The target is a transcriptional regulator from the Burkholderia cepacia complex.

Target sequence: MGKGIRSEQEQLDQMCTAEMDRELAELPQQELLRLAMKELNLTREGIAARIHAPLRSLNKWLLPANSADFRPMPDLGKAFVRDIIQWNRKS

Starting nanobody, numbered sequentially along the chain: EVQLVESGGGLVQTGDSLRLSCAASGSDRPFHPMAWFRQAPGKQRELVARVLTTGNTKYADFAKVRFTISRDTAKQTVYLQMSSLRPEDTAVYYCAVSSRGRGYWGQGTQVTVSS

Structure prediction before any mutation:
């Protein structure tokens, strides 16, 4: 019976999960999109299709924030990408 | 099941260097992300550094100059190179990894830096 020891470790691991998820919420949009492409093994076209966005919009979302052609990503779009990453991590 | 094996801690003098290692096993998927935290006596656990699968790193302010996080994906191992150690770096250092949407803590390794 290691019930007490296992339960304590599970509680610590749940706290670790919360810390790791917080990191995802704090990423700038360019880093969030690059992370999504890497973890899902998708090209720019692939992630654009996955989130139902035009590739031209995705390319502007990936530009540095000080670029003249930079476009801020909608908050709902960023949330969707975070959800896709979290779903992929869980499967 | 996921297992973490930390090593590299110990008693050192101010100005010394140490390299911490954490080998993660027990998953058929990559760990995302991998990180080091530390907990000094009487303080809350705090992030030292983390590294993403893209290679992107983040450091706490106290670590930006003196510490380097890296990972070896083939070995599923994360490292923390600590240089110019100071007494305020004295803490238990914890490896943290994520697998299948669950985070895992290592058991911790003690780093003690004497004056």
């Amino acid at each position: 019976m290691g019930k007490g020891i296992r339960s304590e470790q599970e509680q610590l691991d749940q706290m670790c999960t919360a810390e790791m998820d917080r990191e995802l919420a704090e990423l700038p949009q360019q880093e969030l999109l690059r992370l999504a492409m890497k973890e899902l093994n998708l090209t720019r076209e692939g992630i654009a299709a996955r989130i139902h966005a035009p590739l031209r919009s995705l390319n502007k979302w990936l530009l540095p924030a000080n670029s003249a052609d930079f476009r801020p990503m909608p908050d709902l779009g960023k949330a969707f990408v975070r959800d896709i990453i979290q779903w992929n991590r869980k499967s | 099941e996921v297992q973490l094996v930390e090593s590299g801690g110990g008693l050192v003098q101010t100005g010394d260097s140490l390299r911490l290692s954490c080998a993660a096993s027990g998953s058929d998927r990559p760990f995302h992300p991998m990180a080091w935290f530390r907990q000094a006596p009487g303080k809350q656990r705090e992030l030292v550094a983390r590294v993403l699968t893209t290679g992107n790193t983040k450091y706490a302010d106290f670590a930006k100059v003196r510490f380097t996080i890296s990972r070896d994906t083939a070995k599923q191992t994360v490292y923390l190179q600590m240089s110019s150690l100071r007494p305020e770096d004295t803490a238990v250092y914890y490896c943290a990894v994520s697998s299948r949407g669950r985070g895992y803590w290592g058991q911790g390794t003690q780093v003690t830096v004497s004056s």

All structures and binding outcomes here come from computational prediction, not from measurement.

## Variant 1: Pro30Ile

Q: The starting nanobody is the first template, the design against which changes are judged. Its Pro30, in CDR1, makes no consistent contact with the target. What does Pro30Ile do?

A: Predicted affinity is essentially unchanged. Ile30 does not engage the target either, and although nearby contacts rearrange, the template stays.

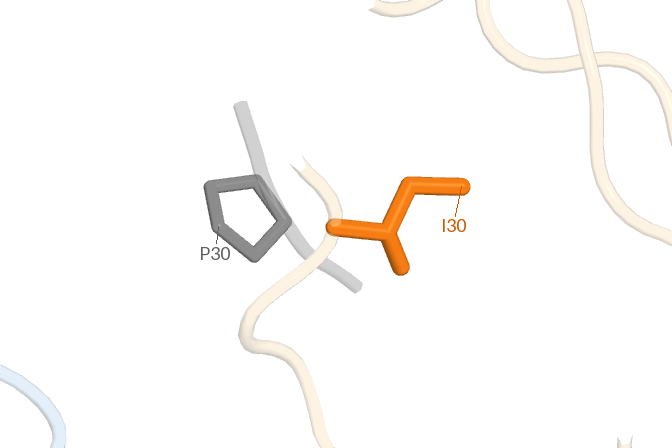
Pro30Ile, with the old side chain gray and the new one orange; target residues, blue in these close-ups, are too distant to appear. Here and below, any dashes link polar atoms that lie close in one sampled model; the text counts only contacts that most of the models share.

## Variant 2: Gly103Asn

Q: In CDR3, the backbone of Gly103 hydrogen-bonds to target Thr17. How does Gly103Asn fare?

A: The change is computed to be neutral and is not kept. Asn103 also bonds to target Thr17 and rests against Cys16, but nanobody Trp105 loses its hydrogen bond to the target's Leu12 backbone. Gain and loss may cancel.

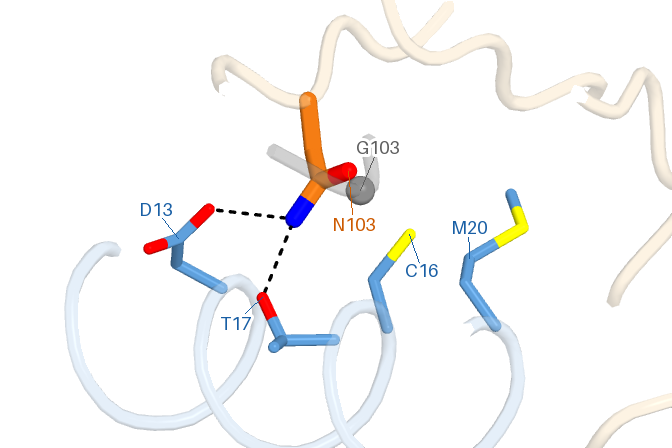
Gly103Asn beside target Asp13, Cys16, Thr17 and Met20.

## Variant 3: Pro33Thr, Ala96Pro and Arg102Leu

Q: Pro33 in CDR1 lies against target Met20. In CDR3, Ala96 grazes target Cys16 and Met20, and Arg102 grazes target Thr17. What follows from combining Pro33Thr, Ala96Pro and Arg102Leu?

A: The combination is predicted to improve binding and becomes the template. Thr33 retains target Met20 and adds hydrogen bonds to Glu23 and Arg89. Pro96 settles against target Cys16, while Leu102 remains peripheral. Nanobody Thr54 and Asn56 reach target Glu31, though Gly101 and Gly103 lose backbone hydrogen bonds. New polar contacts and closer packing may both help, but no single change can be credited.

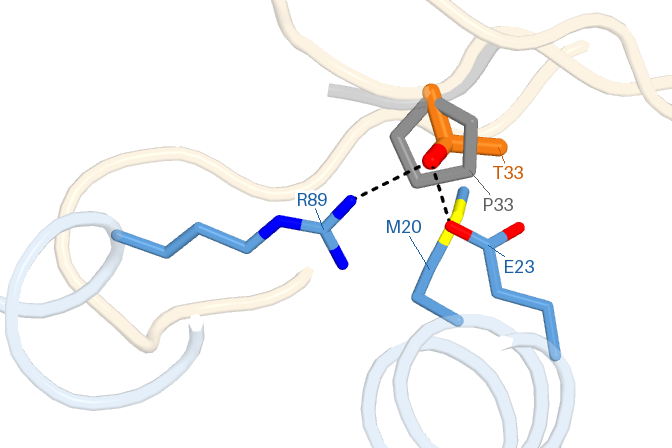
Pro33Thr with target Met20, Glu23 and Arg89.

## Variant 4: Thr53Ser

Q: Thr53 in CDR2 only brushes target Leu35, Lys38 and Glu39. Does Thr53Ser, which removes a methyl group, matter?

A: The modelled interaction is about as strong as before, so Thr53 stays. Serine brushes the same residues, suggesting that the methyl contributes little.

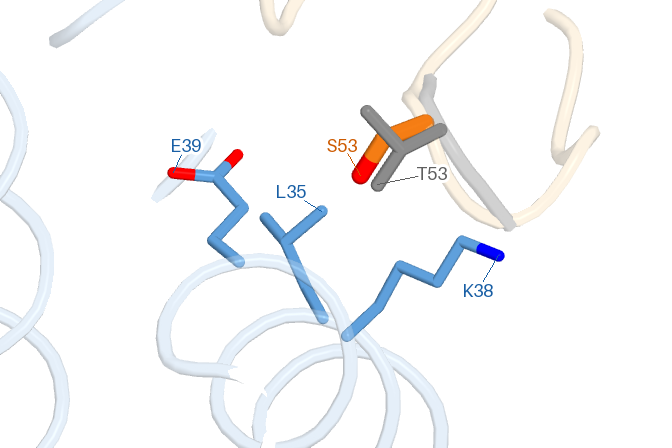
Thr53Ser near target Leu35, Lys38 and Glu39.

## Variant 5: Thr54Arg

Q: Thr54 in CDR2 hydrogen-bonds to target Glu31 and fits against both Glu31 and Leu35. What is the effect of Thr54Arg?

A: Predicted affinity falls sharply, and the change is dropped. The nanobody cannot be placed reliably, so its new contacts are unknown. Arginine could in principle pair with target Glu31, but it may be too long here, and target Arg34 and Lys38 could repel it.

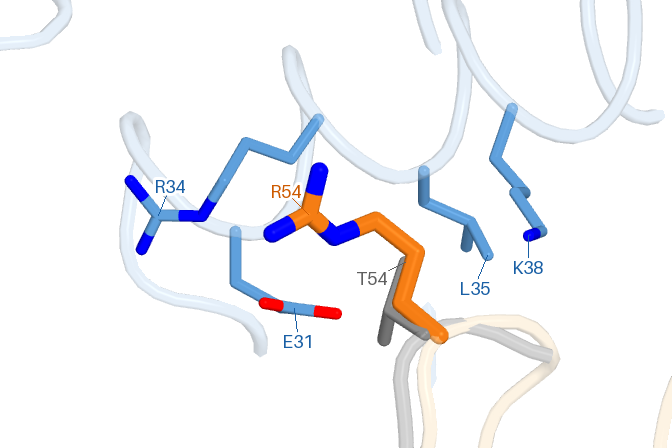
Thr54Arg laid onto the template's pose, with target Glu31, Arg34, Leu35 and Lys38.

## Variant 6: Ala35Trp

Q: Ala35, at the end of CDR1, makes only glancing contact with target Met20. What happens with the much larger side chain of Ala35Trp?

A: Predicted affinity holds level, and the template stands. Trp35 covers target Cys16, Glu19 and Met20. However, nanobody Thr33 leaves target Met20, Arg50 loses its salt bridge to target Glu23, and Thr54 loses its hydrogen bond to target Glu31. The ring seems to gain contact at its neighbors' expense.

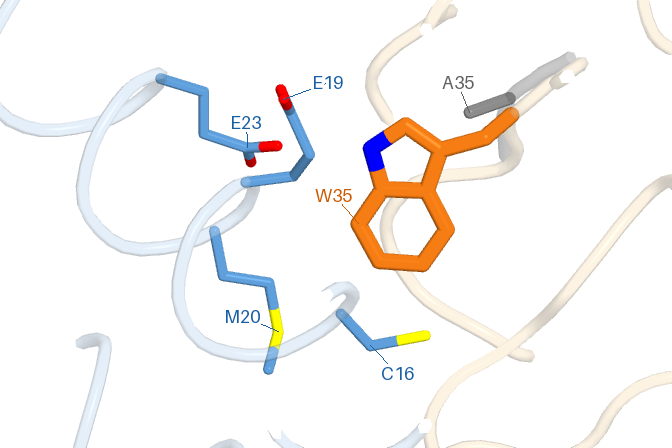
Ala35Trp with target Cys16, Glu19, Met20 and Glu23.

## Variant 7: Tyr104Asp

Q: Tyr104 in CDR3 has no lasting contact with the target. How does Tyr104Asp compare with the template?

A: It is computed to be unfavorable and is set aside. Asp104 also stays clear of the target, yet contacts elsewhere disappear, including nanobody Thr33 with target Arg89 and framework Arg45 with target Met15. The cause is probably indirect: tyrosine may support the loop, or added negative charge may suit this acidic target surface poorly.

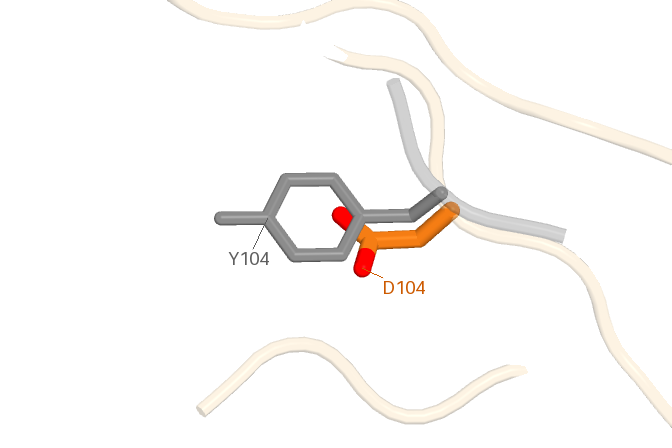
Tyr104Asp, with no target residue near enough to be drawn.

## Variant 8: Thr53Val

Q: Thr53 sits lightly beside target Leu35, Lys38 and Glu39. Thr53Val keeps its shape but replaces the hydroxyl with a methyl. What results?

A: The change is predicted to impair binding severely, leaving no trustworthy pose, and Thr53 remains. Since serine is tolerated and valine is not, the hydroxyl is the likely requirement. It may stabilize CDR2 or suit the charged surroundings, though the faint target contacts do not settle this.

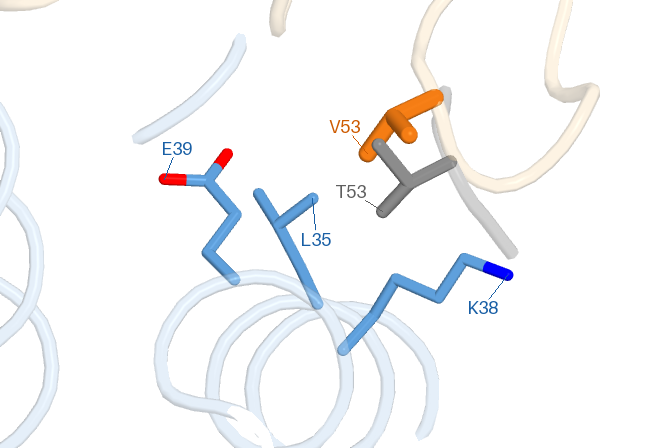
Thr53Val beside target Leu35, Lys38 and Glu39.

## Variant 9: Arg29Ser, Asn56Lys and Gly103Arg

Q: Arg29 in CDR1 hydrogen-bonds to the backbone of target Asn88 and Ser91. Asn56 in CDR2 leans on target Glu31, and Gly103 now just skims target Asp13, Cys16 and Thr17. How do Arg29Ser, Asn56Lys and Gly103Arg perform together?

A: The modelled interaction gets much weaker, and none of the changes is kept. No dependable binding arrangement emerges. Serine is probably too short to replace the bonds of Arg29, and arginine may crowd position 103, but the individual effects cannot be separated.

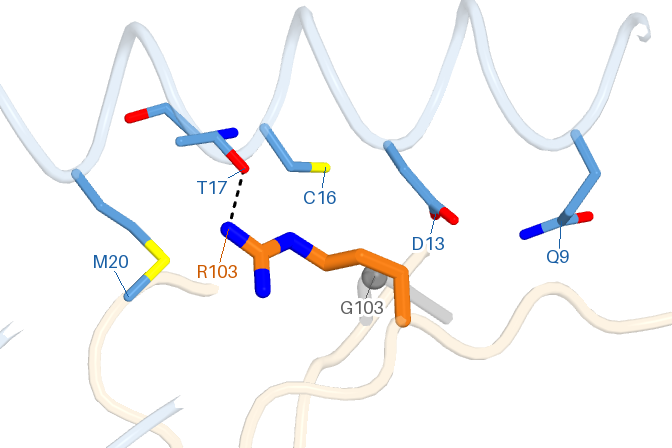
Gly103Arg with target Gln9, Asp13, Cys16, Thr17 and Met20.

## Variant 10: Leu102Arg

Q: Leu102 in CDR3 makes marginal contact with target Thr17. What does Leu102Arg, a return to the starting residue, do?

A: It is predicted to boost binding, and this variant, retaining Thr33 and Pro96, becomes the template. Arg102 lightly touches target Asp13 as well as Thr17. No salt bridge appears, but a positive charge near aspartate plausibly suits this edge better than leucine does. The gain in variant 3 therefore seems to come from Pro33Thr, Ala96Pro or both.

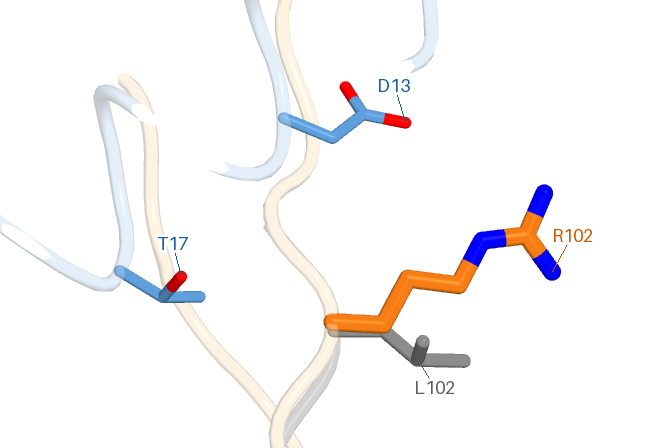
Leu102Arg near target Asp13 and Thr17.

## Variant 11: Thr33Met

Q: In the current template, Thr33 rests against target Met20. What comes of lengthening it with Thr33Met?

A: Predicted affinity drops steeply, so Thr33 stays. The nanobody shifts, putting Met33 against target Met15 and Cys16. New salt bridges form, but framework Phe37 leaves target Glu19, and Arg45 leaves target Leu12 and Met15. Methionine probably does not fit the original site.

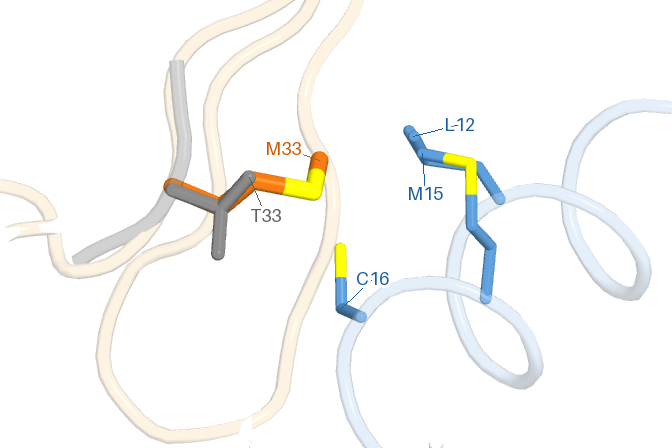
Thr33Met, with the old binder laid onto the new pose, beside target Leu12, Met15 and Cys16.

## Variant 12: Pro30Ile

Q: Pro30 still has no regular partner on the target. What does Pro30Ile do in this template?

A: Here it is predicted to diminish binding and is discarded. Ile30 again finds no partner, while nanobody Arg100 loses its backbone hydrogen bond to target Arg89. Given the neutral result in variant 1, proline's stiffness may matter only once position 33 is no longer proline. The contacts alone cannot confirm that.

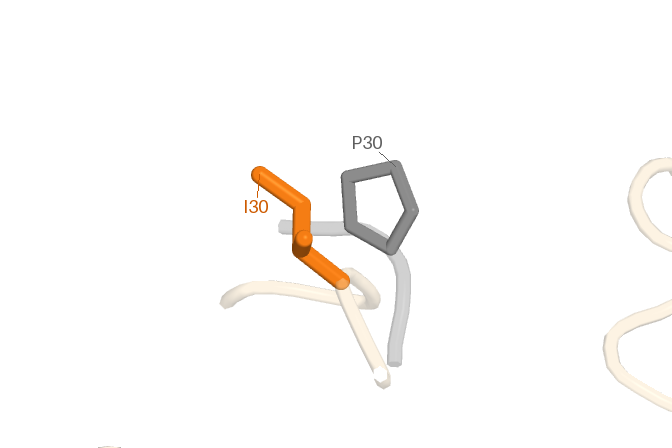
Pro30Ile, with no target residue within drawing range.

## Variant 13: His32Tyr

Q: His32 in CDR1 touches target Met20 and Arg89 and hydrogen-bonds to the latter. How does His32Tyr fare?

A: Predicted affinity hardly moves, and His32 is retained. Tyr32 stays against target Arg89, exchanges Met20 for Glu39 and hydrogen-bonds to Asn88 instead. One set of contacts apparently substitutes for the other.

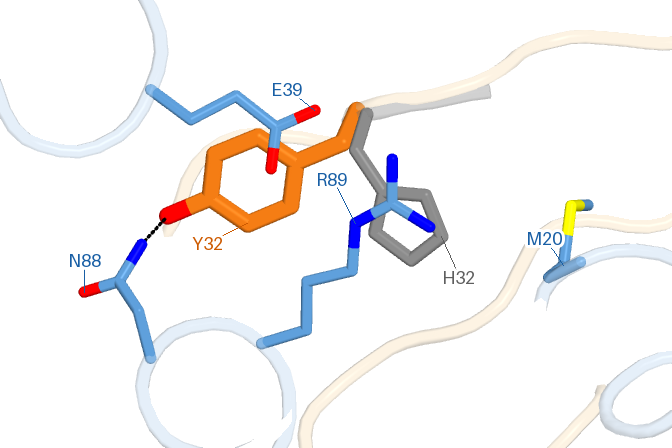
His32Tyr among target Met20, Glu39, Asn88 and Arg89.

## Variant 14: Thr33Ile

Q: Thr33 contacts target Met20. Thr33Ile keeps the branched shape in a larger, nonpolar side chain. What is the outcome?

A: The change is computed to be highly unfavorable and is not adopted. Ile33 touches target Met20 and Arg89, so the contacts do not explain the decline. Proline and threonine are accommodated while methionine and isoleucine are not, which suggests a size limit, perhaps with an added benefit from the hydroxyl.

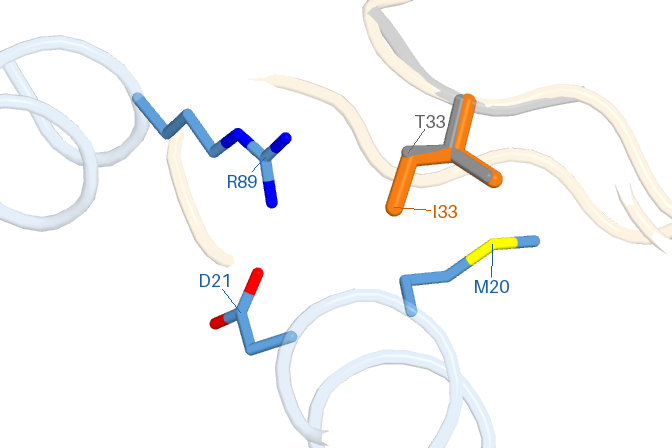
Thr33Ile with target Met20, Asp21 and Arg89.

## Variant 15: Arg50Tyr

Q: Arg50 in CDR2 lies along target Glu23 and forms a salt bridge with it. What does Arg50Tyr change?

A: The modelled interaction gets weaker, so Arg50 stays. Tyr50 still touches target Glu23 but offers no countercharge. Nanobody Thr54 also loses target Glu31, and Arg100 loses its backbone bond to target Arg89. The charge pair probably helps hold the surrounding interface in place.

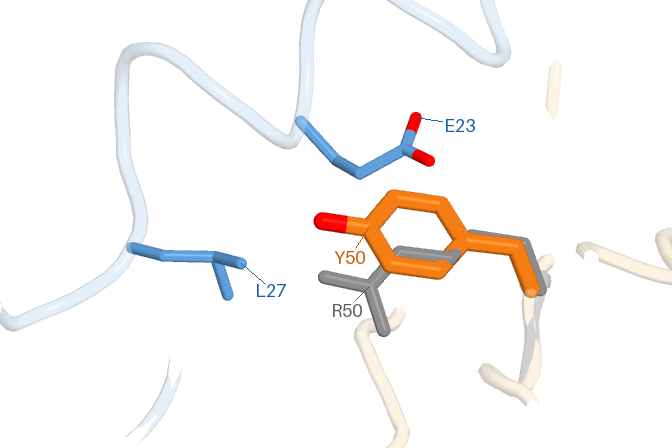
Arg50Tyr beside target Glu23 and Leu27.

## Variant 16: Gly103Phe

Q: Gly103 skims target Asp13, Cys16 and Thr17. What happens when Gly103Phe puts an aromatic ring there?

A: Predicted affinity falls, and glycine is kept. Phe103 presses against those same residues, but nanobody Pro96 loses target Cys16, Phe37 loses target Glu19, and Arg29 loses its bond to target Asn88. Asparagine was tolerated in the starting design, so the ring's bulk is a likelier problem than the loss of glycine itself.

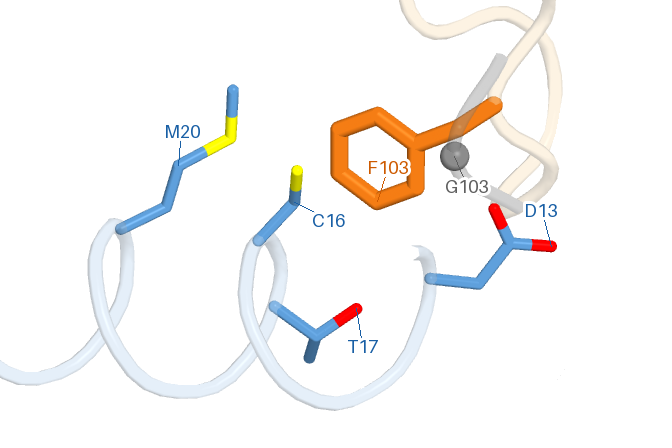
Gly103Phe against target Asp13, Cys16, Thr17 and Met20.

## Variant 17: His32Phe

Q: His32 meets target Met20 and hydrogen-bonds to target Arg89. What follows from His32Phe, whose ring has no polar group?

A: The change is computed to make little difference, and the template stands. Phe32 lies against target Glu39 and Arg89, while nanobody Arg29 gains a hydrogen bond to target Asn88. With histidine, tyrosine and phenylalanine all comparable, a ring beside target Arg89 seems to suffice.

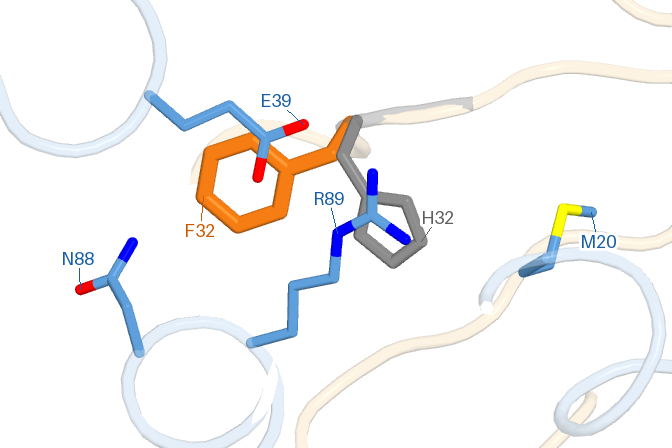
His32Phe among target Met20, Glu39, Asn88 and Arg89.

## Variant 18: Pro30Ile, Thr33Met and Thr53Ser

Q: Pro30 lies away from the target, Thr33 rests on target Met20, and Thr53 has had only slight contact with target Leu35, Lys38 and Glu39. How do Pro30Ile, Thr33Met and Thr53Ser behave together?

A: They are predicted to diminish binding greatly, with no reliable pose, and are not kept. Thr33Met is the main suspect because it causes a large predicted loss alone. Pro30Ile may add to it, whereas Thr53Ser was neutral in an earlier template.

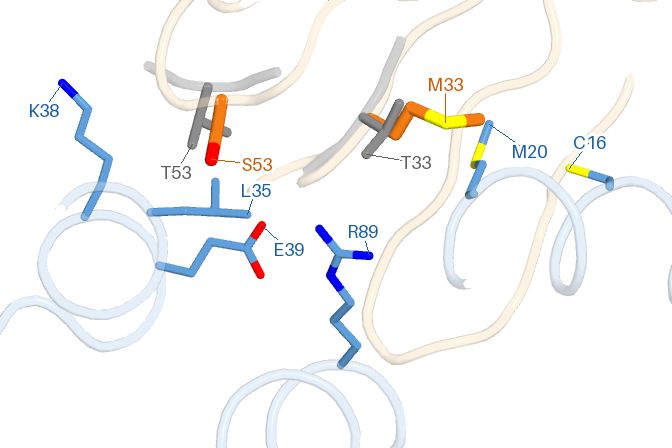
Thr33Met and Thr53Ser laid onto the template's pose, with target Cys16, Met20, Leu35, Lys38, Glu39 and Arg89.

## What the predictions favor

The best design overall is variant 10, which differs from the start by Pro33Thr and Ala96Pro. It is predicted to bind far better than the starting nanobody, with moderate confidence in the modelled interface.

Final sequence: EVQLVESGGGLVQTGDSLRLSCAASGSDRPFHTMAWFRQAPGKQRELVARVLTTGNTKYADFAKVRFTISRDTAKQTVYLQMSSLRPEDTAVYYCPVSSRGRGYWGQGTQVTVSS

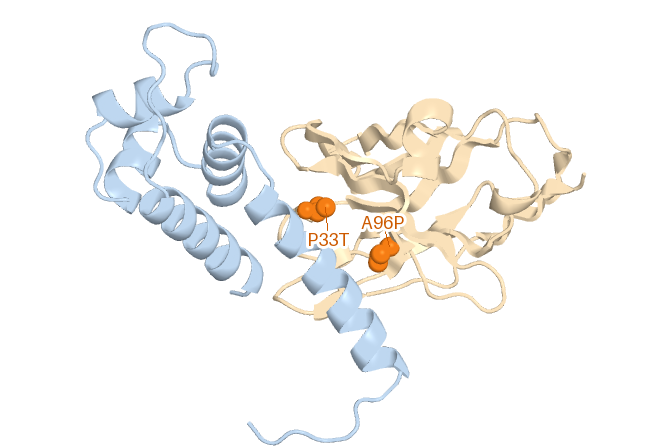
The final complex, with the target pale blue, the nanobody pale orange and side chains that differ from the start as orange spheres.

Along the target's helical stretch from Leu12 to Met20, the predictions favor close packing, with compact residues at nanobody positions 33 and 96. Thr33 meets target Met20, and Pro96 meets target Cys16. Framework Phe37, Arg45 and Trp105, none varied here, cover target Leu12, Met15, Cys16 and Glu19.

The target's acidic residues favor positive or polar partners: Arg50 for Glu23, Lys58 for Glu26, Thr54 and Asn56 for Glu31, and Arg102 near Asp13. Nanobody Leu52 supplies nonpolar contact with target Leu27 and Leu35, and position 53 favors a small hydroxyl-bearing side chain. At the target's C-terminus, nanobody Arg29 and Arg100 form hydrogen bonds to the backbone, and any of the rings tried at position 32 serves beside target Arg89.

The predictions argue against larger nonpolar residues at nanobody position 33, valine at 53, arginine at 54, a bulky ring at 103 and removal of the charge at 50. They also favor keeping Pro30 and Tyr104, even though neither steadily touches the target. Added bulk tends to bring no predicted benefit here when it displaces existing contacts.